Client: My target is the plasmid maintenance system killer protein from Terriglobus roseus: MTWARLAINCAAAEQVNLSLTRVALHATVEGVIGSFRHAGLEKFFKSGSKAGIQPAHASRLELQLGVLNAAEGPEDMAVPGWKLHALQGKLRGHYAVSVNGNWRMVFAFDGTDAILVDYSDYH

My starting nanobody is: EVQLVESGGGLVQAGGSLRLFCAASGFTLDNDPMAWLRQAPGKRREWVALIYDDGDTDYADSVKDRFTISRDNAKNTVSLQMNSLKPEDTAIYFCARFVGFGISLWGQGTQVTVSS

Structure prediction before any mutation:
Amino acid sequence: MTWARLAINCAAAEQVNLSLTRVALHATVEGVIGSFRHAGLEKFFKSGSKAGIQPAHASRLELQLGVLNAAEGPEDMAVPGWKLHALQGKLRGHYAVSVNGNWRMVFAFDGTDAILVDYSDYH
Amino acid sequence: EVQLVESGGGLVQAGGSLRLFCAASGFTLDNDPMAWLRQAPGKRREWVALIYDDGDTDYADSVKDRFTISRDNAKNTVSLQMNSLKPEDTAIYFCARFVGFGISLWGQGTQVTVSS
């Protein structure tokens, strides 16, 4: 058995915000984070190094990046308390969720892949 | 074998209460972030409640002030107290465990049916 069968069934059920099969296939990653604007956040995601982020945010960023990596669109980031919202102006087409205080994770989507993922203090 | 098992679902009248349990087997929950999600017939699975590693919680607006997520490390469980239930709360409820950059484990779900 039968990862391939679970993956096939999960792909047919892509309307679910987080599916058991997408999570169960975490190591095989279907939708992904395709690019980062923030080098420290990219290093955190790829290696676990906290050197380029605020260590106090690590737990929240880890969780948010995990959901983003499985997301197929911005609506999958509509997690309670994260205050998902679309950005305006020069960041039109981008979305943000709250990390802590005034800090936000910012991202866009190219198809089902999250792109241009950033992490910054917005006042 | 590691698994999460949901229980406590059932049939209840509108205005009633239920308490769901999510029991971890084969591992210790510790402070891993946990969530409850639900899926009604013909609808997308939606987030209901989260409990973070520091014990902080978040709730969907539709359940806020009616539902309470809590952790009991002595019993190795996470629970969802559901009060003032509405027919709109009818769904299969799932618990989920977060480890690293993803949801690492799901339960099989428990059915909650709220009659008018």

How does it sit?

Consultant: Every structure and effect on binding here is a model's prediction, not a measurement. Numbering runs sequentially along each chain, without an antibody scheme. The binder lies against a helix spanning target S59 to V67 and a loop around target P80. CDR2 and framework W47 contact both, while CDR3 meets the helix and reaches target F44 and F45.

Client: In CDR3, F101 packs against target F44, F45, E62 and L65. Does the F101L mutant lose affinity?

Consultant: Yes, predicted affinity is lost. The pose shifts, and leucine only grazes target A24 and G66. It is probably too small to replace the ring in that largely hydrophobic patch. The starting design remains the incumbent, our best so far.

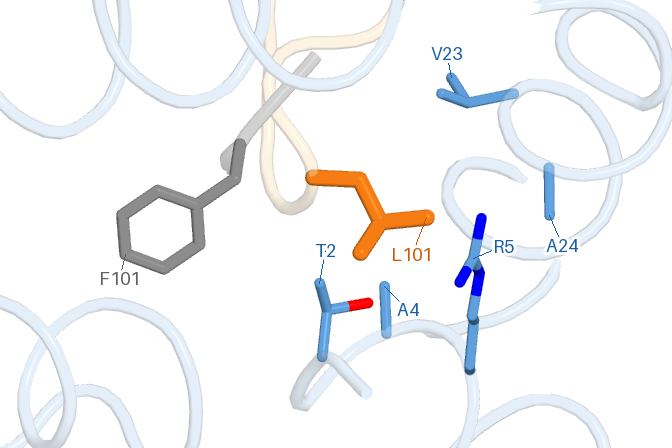
F101L near target V23 and A24, with the old binder overlaid on the new pose, the old side chain gray, the new orange and target residues blue. In every panel, a dashed line is a polar contact in that particular model; the text goes by what most predictions agree on, which may be fewer bonds.

Client: D58 in CDR2 rests on target P80 and G81, and G100 in CDR3 brushes target E62. What happens to binding with D58M/G100H?

Consultant: It likely goes down. Methionine keeps only the P80 contact, and histidine still just brushes E62. The extra bulk seems to buy nothing, though either mutation could be responsible.

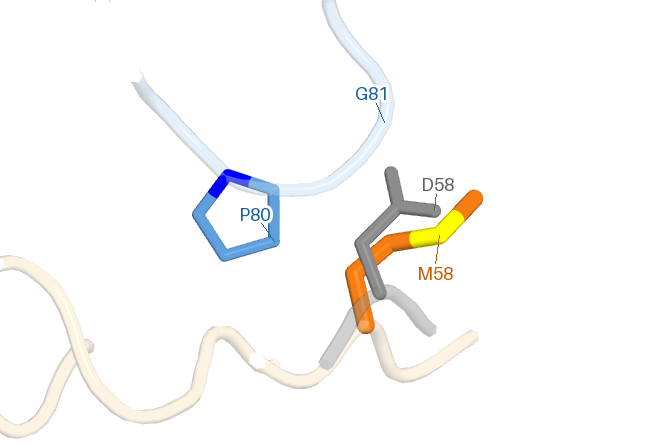
D58M beside target P80 and G81.

Client: D53 in CDR2 hydrogen-bonds to target S59, and G102 in CDR3 grazes target G66. Is D53W/G102A a better binder than the incumbent?

Consultant: No, it is predicted to be poorer. Tryptophan packs against S59 and hydrogen-bonds to it, alanine still grazes G66, and binder D58 gains a salt bridge to target R60. These contacts don't explain the decline.

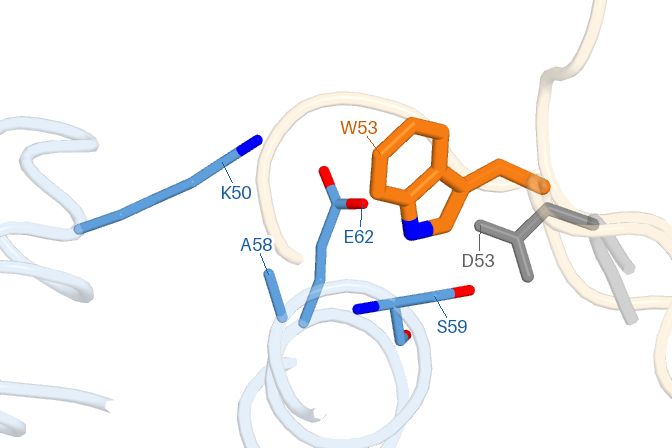
D53W near target S59 and E62.

Client: L50 in CDR2 sits against target V79 and P80, and G100 brushes target E62. How does L50A/G100N change binding?

Consultant: It erodes predicted binding severely, leaving no reliable pose. Alanine may leave a gap against the target's hydrophobic loop, but asparagine's part can't be separated out.

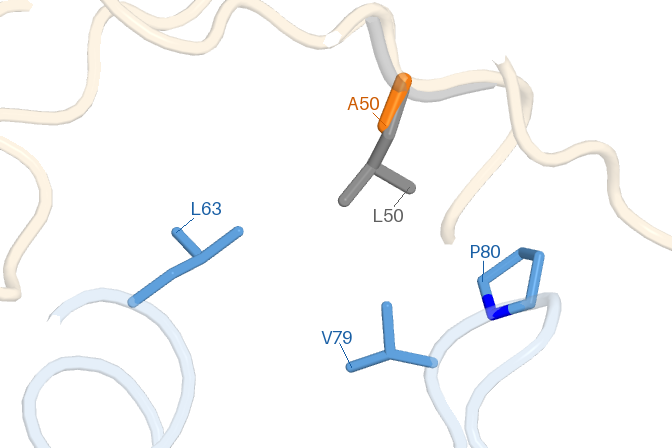
L50A overlaid on the earlier pose, near target L63, V79 and P80.

Client: D53 bonds to target S59, and D58 lies on target P80 and G81. What if we go with D53Q/D58S?

Consultant: Predicted binding improves, making this the incumbent. Glutamine keeps the S59 bond, while serine packs on P80 and hydrogen-bonds to its backbone. A hydroxyl can donate to a backbone carbonyl, as a charged aspartate cannot, which may explain the pair's gain.

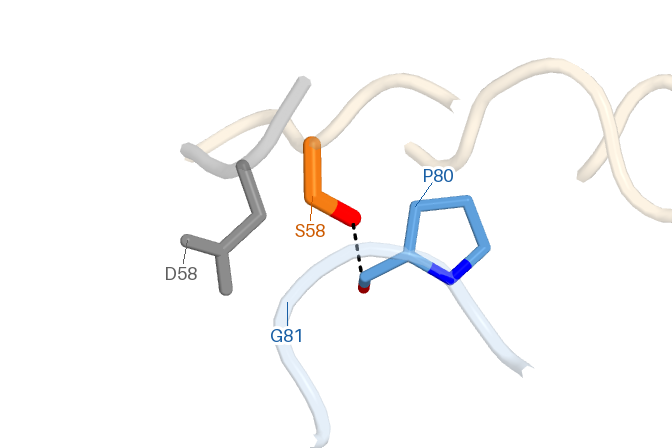
D58S beside target P80 and G81.

Client: F101 still meets target F44, F45, E62 and L65, and I103 in CDR3 skims target L6. After F101Y/I103V, does binding go down?

Consultant: Yes, in the model it does. Of those four partners tyrosine keeps only F45, while valine still skims L6. The added hydroxyl may fit poorly among nonpolar side chains.

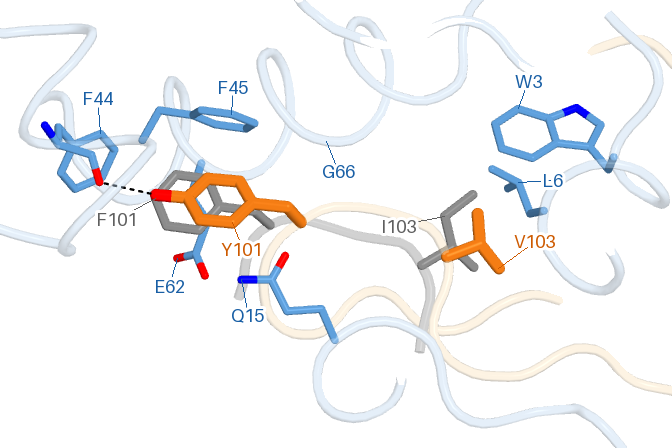
F101Y/I103V with target L6, F44, F45 and E62.

Client: Q53 bonds to target S59, and I103 skims target L6. Does Q53D/I103V lose affinity?

Consultant: No, predicted affinity is about preserved, and the incumbent stays. Aspartate keeps the S59 bond, and valine has no lasting contact. Unless their effects cancel, this points to D58S for the earlier gain and F101Y for the last loss.

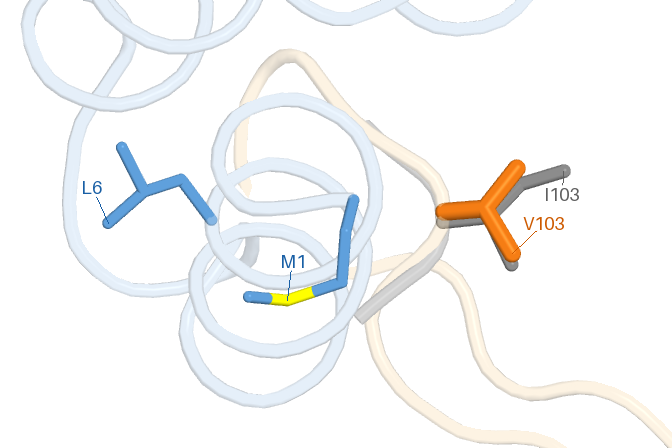
I103V near target M1 and L6.

Client: F98 in CDR3 presses against target L63 and V67. What happens to binding with F98I?

Consultant: It likely goes up, and this mutant becomes the incumbent. Isoleucine keeps both contacts. As the pose shifts, binder G100 and F101 gain backbone hydrogen bonds to target E62 and N69 respectively, and I103 reaches target A70, though contacts with target W3 and L6 disappear. The smaller side chain may let CDR3 settle along the helix.

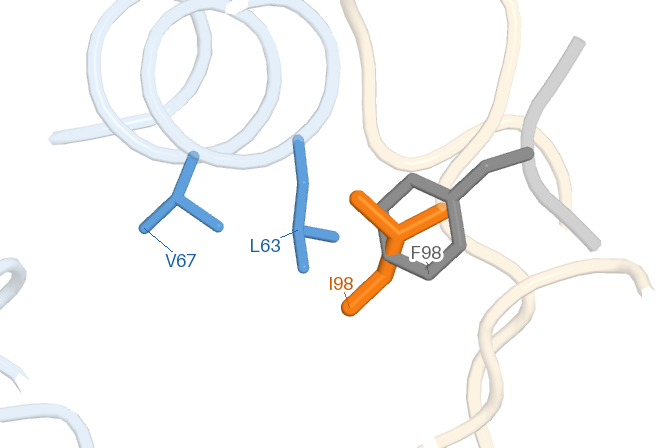
F98I against target L63 and V67.

Client: G100 now has that backbone bond to target E62, and G102 grazes target G66. Is G100D/G102R better than the incumbent?

Consultant: Yes, it is the better predicted binder and takes over. Aspartate keeps the backbone bond despite sitting near E62's like charge, and arginine only brushes target G66 and N69. Binder L50 picks up target V79, and F101 adds target G48. Replacing two glycines may steady the loop, but neither mutation can be credited alone.

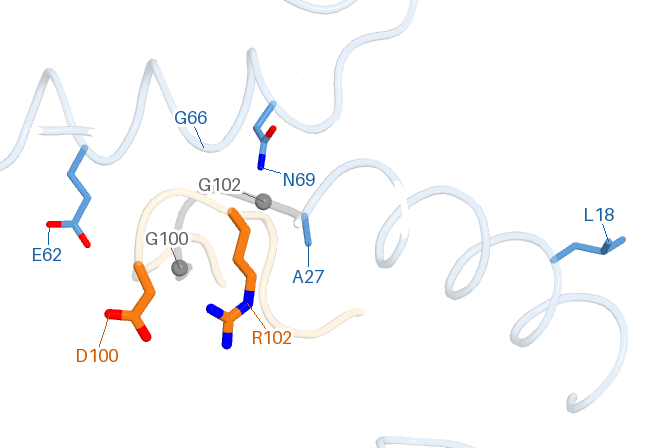
G100D/G102R near target E62, G66 and N69.

Client: S58 bonds to target P80's backbone. F101 contacts target F44, F45, G48, E62 and L65, and its backbone bonds to target N69. How does S58N/F101Y change binding?

Consultant: It sharply erodes predicted binding, and no dependable pose emerges. Both side chains grow, possibly crowding two snug sites at once.

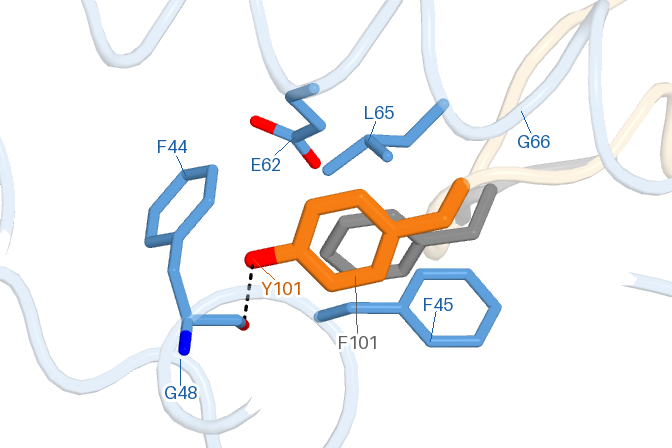
F101Y near target F44, F45 and L65.

Client: Y52 in CDR2 lies on target R60 and L63 and hydrogen-bonds to target W82, while F101 occupies its patch by target F44 and F45. What if we go with Y52S/F101M?

Consultant: Predicted binding gets much weaker, with no trustworthy pose. Serine is presumably too short to do tyrosine's jobs, and methionine lacks phenylalanine's flat, rigid face. Either loss could matter.

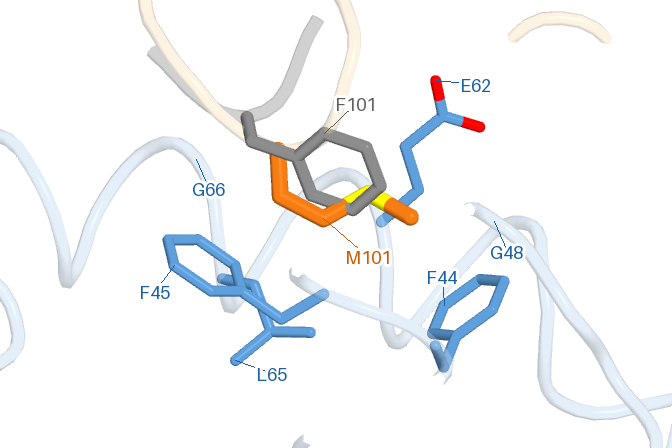
F101M near target F44, F45 and L65.

Client: V99 in CDR3 only skims target E62. After V99A, does binding go down?

Consultant: No, it is expected to stay level, so the incumbent stands. Alanine skims E62 too, and although a few packing contacts elsewhere slip, this side chain seems to contribute little.

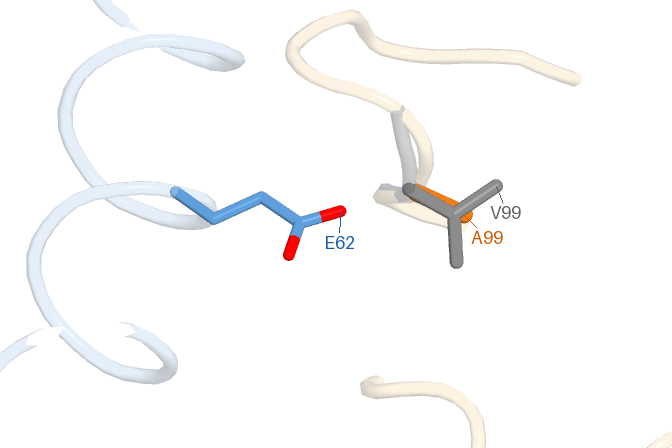
V99A beside target E62.

Client: Again, S58 bonds to target P80, and F101 sits against target F44 and F45. Does S58V/F101Y lose affinity?

Consultant: Yes, much predicted affinity is lost, and the pose is unresolved. Valine has no hydroxyl for the P80 bond, but tyrosine is already a suspect, so blame is uncertain.

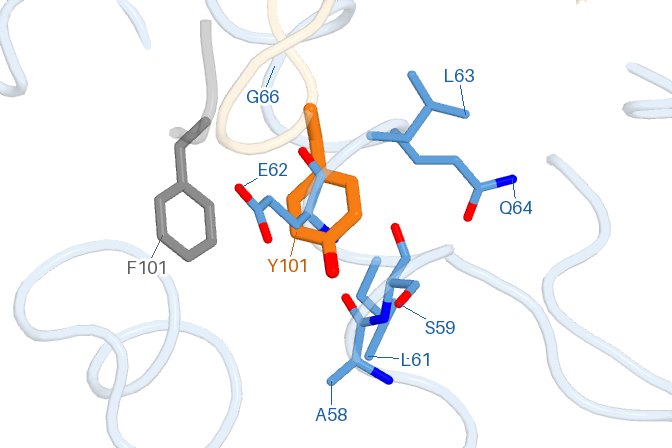
F101Y overlaid on the earlier pose, near target E62, L63 and G66.

Client: S58 has its target P80 bond, and I103 packs against target A70. What happens to binding with S58R/I103S?

Consultant: It likely drops a long way. The binder adopts a different pose, with arginine touching P80 without the bond and serine grazing target H26. Giving up both a hydrogen bond and a hydrophobic contact may unseat it.

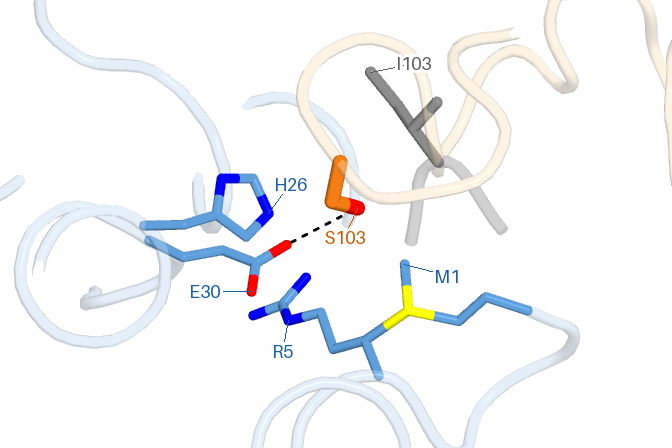
I103S near target H26 and E30, with the old binder overlaid on the new pose.

Client: F101 fills the patch by target F44 and F45, while L105 in CDR3 has no consistent target contact. Is F101Y/L105M better than the incumbent?

Consultant: No, it is predicted to be far poorer, with no convincing pose. Since L105 lies outside the contacts, tyrosine is the likelier cause, although it never appears alone.

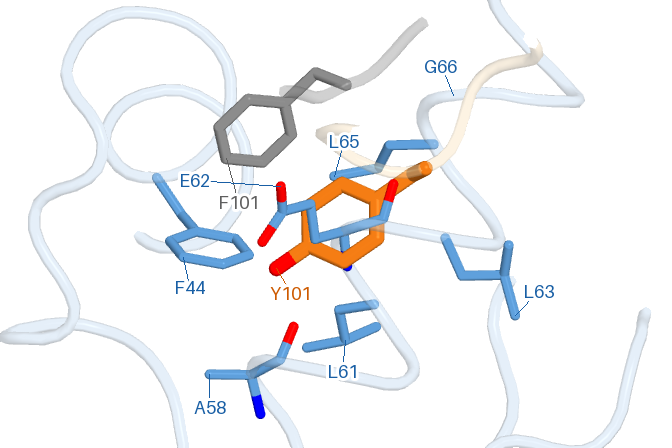
F101Y overlaid on the earlier pose, near target F44, E62 and L65.

Client: F101 holds that same patch, and R102 brushes target G66 and N69. How does F101W/R102T change binding?

Consultant: It erodes predicted binding. Tryptophan keeps the ring's contacts except target G48, and threonine makes only glancing ones. Binder D100 loses its bond to target E62, and L50 leaves target V79. The larger ring may push the binder askew, though losing arginine could also count.

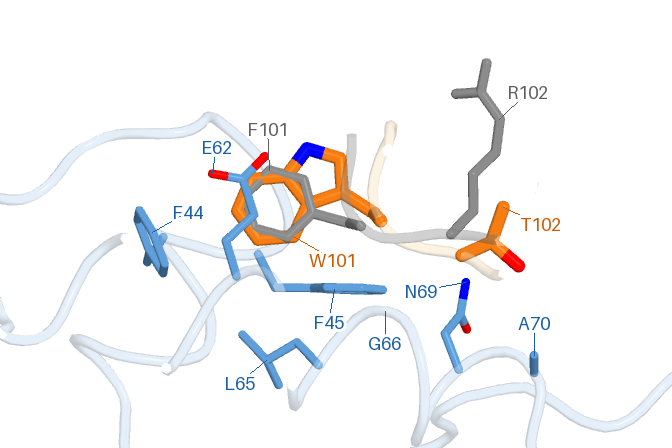
F101W/R102T with target F44, F45, L65 and N69.

Client: Which design is best overall?

Consultant: The incumbent carrying D53Q/D58S/F98I/G100D/G102R, which has a confidently modelled interface and is predicted to bind far better than the start: EVQLVESGGGLVQAGGSLRLFCAASGFTLDNDPMAWLRQAPGKRREWVALIYQDGDTSYADSVKDRFTISRDNAKNTVSLQMNSLKPEDTAIYFCARIVDFRISLWGQGTQVTVSS

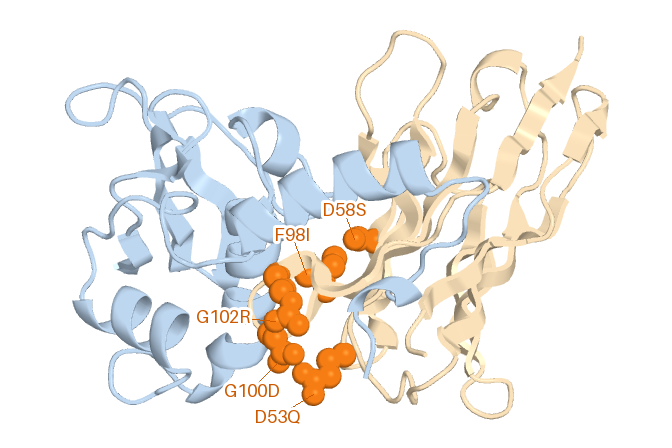
The final complex, with the target pale blue, the binder pale orange and the mutated side chains as orange spheres.

Client: What does this target want from a binder?

Consultant: The predictions favor phenylalanine at binder position 101, against target F44, F45 and L65, and isoleucine over phenylalanine at 98, against target L63 and V67. They favor a small hydrogen-bond donor, serine, at 58 for target P80's backbone. D100 and R102 help as a pair, while 53 seems to accept glutamine or aspartate, and 99 valine or alanine.

The modelled interface also rests on binder W47 and L50, hydrophobic against the target's V79 loop, on Y52, with its ring on target L63 and its bond to W82, and on I103 against target A70.

The predictions argue against replacing F101, since every mutant that does so fares worse. They also discourage larger side chains at 58 and cutting 50, 52 or 103 down to alanine or serine, though those warnings come only from paired mutations.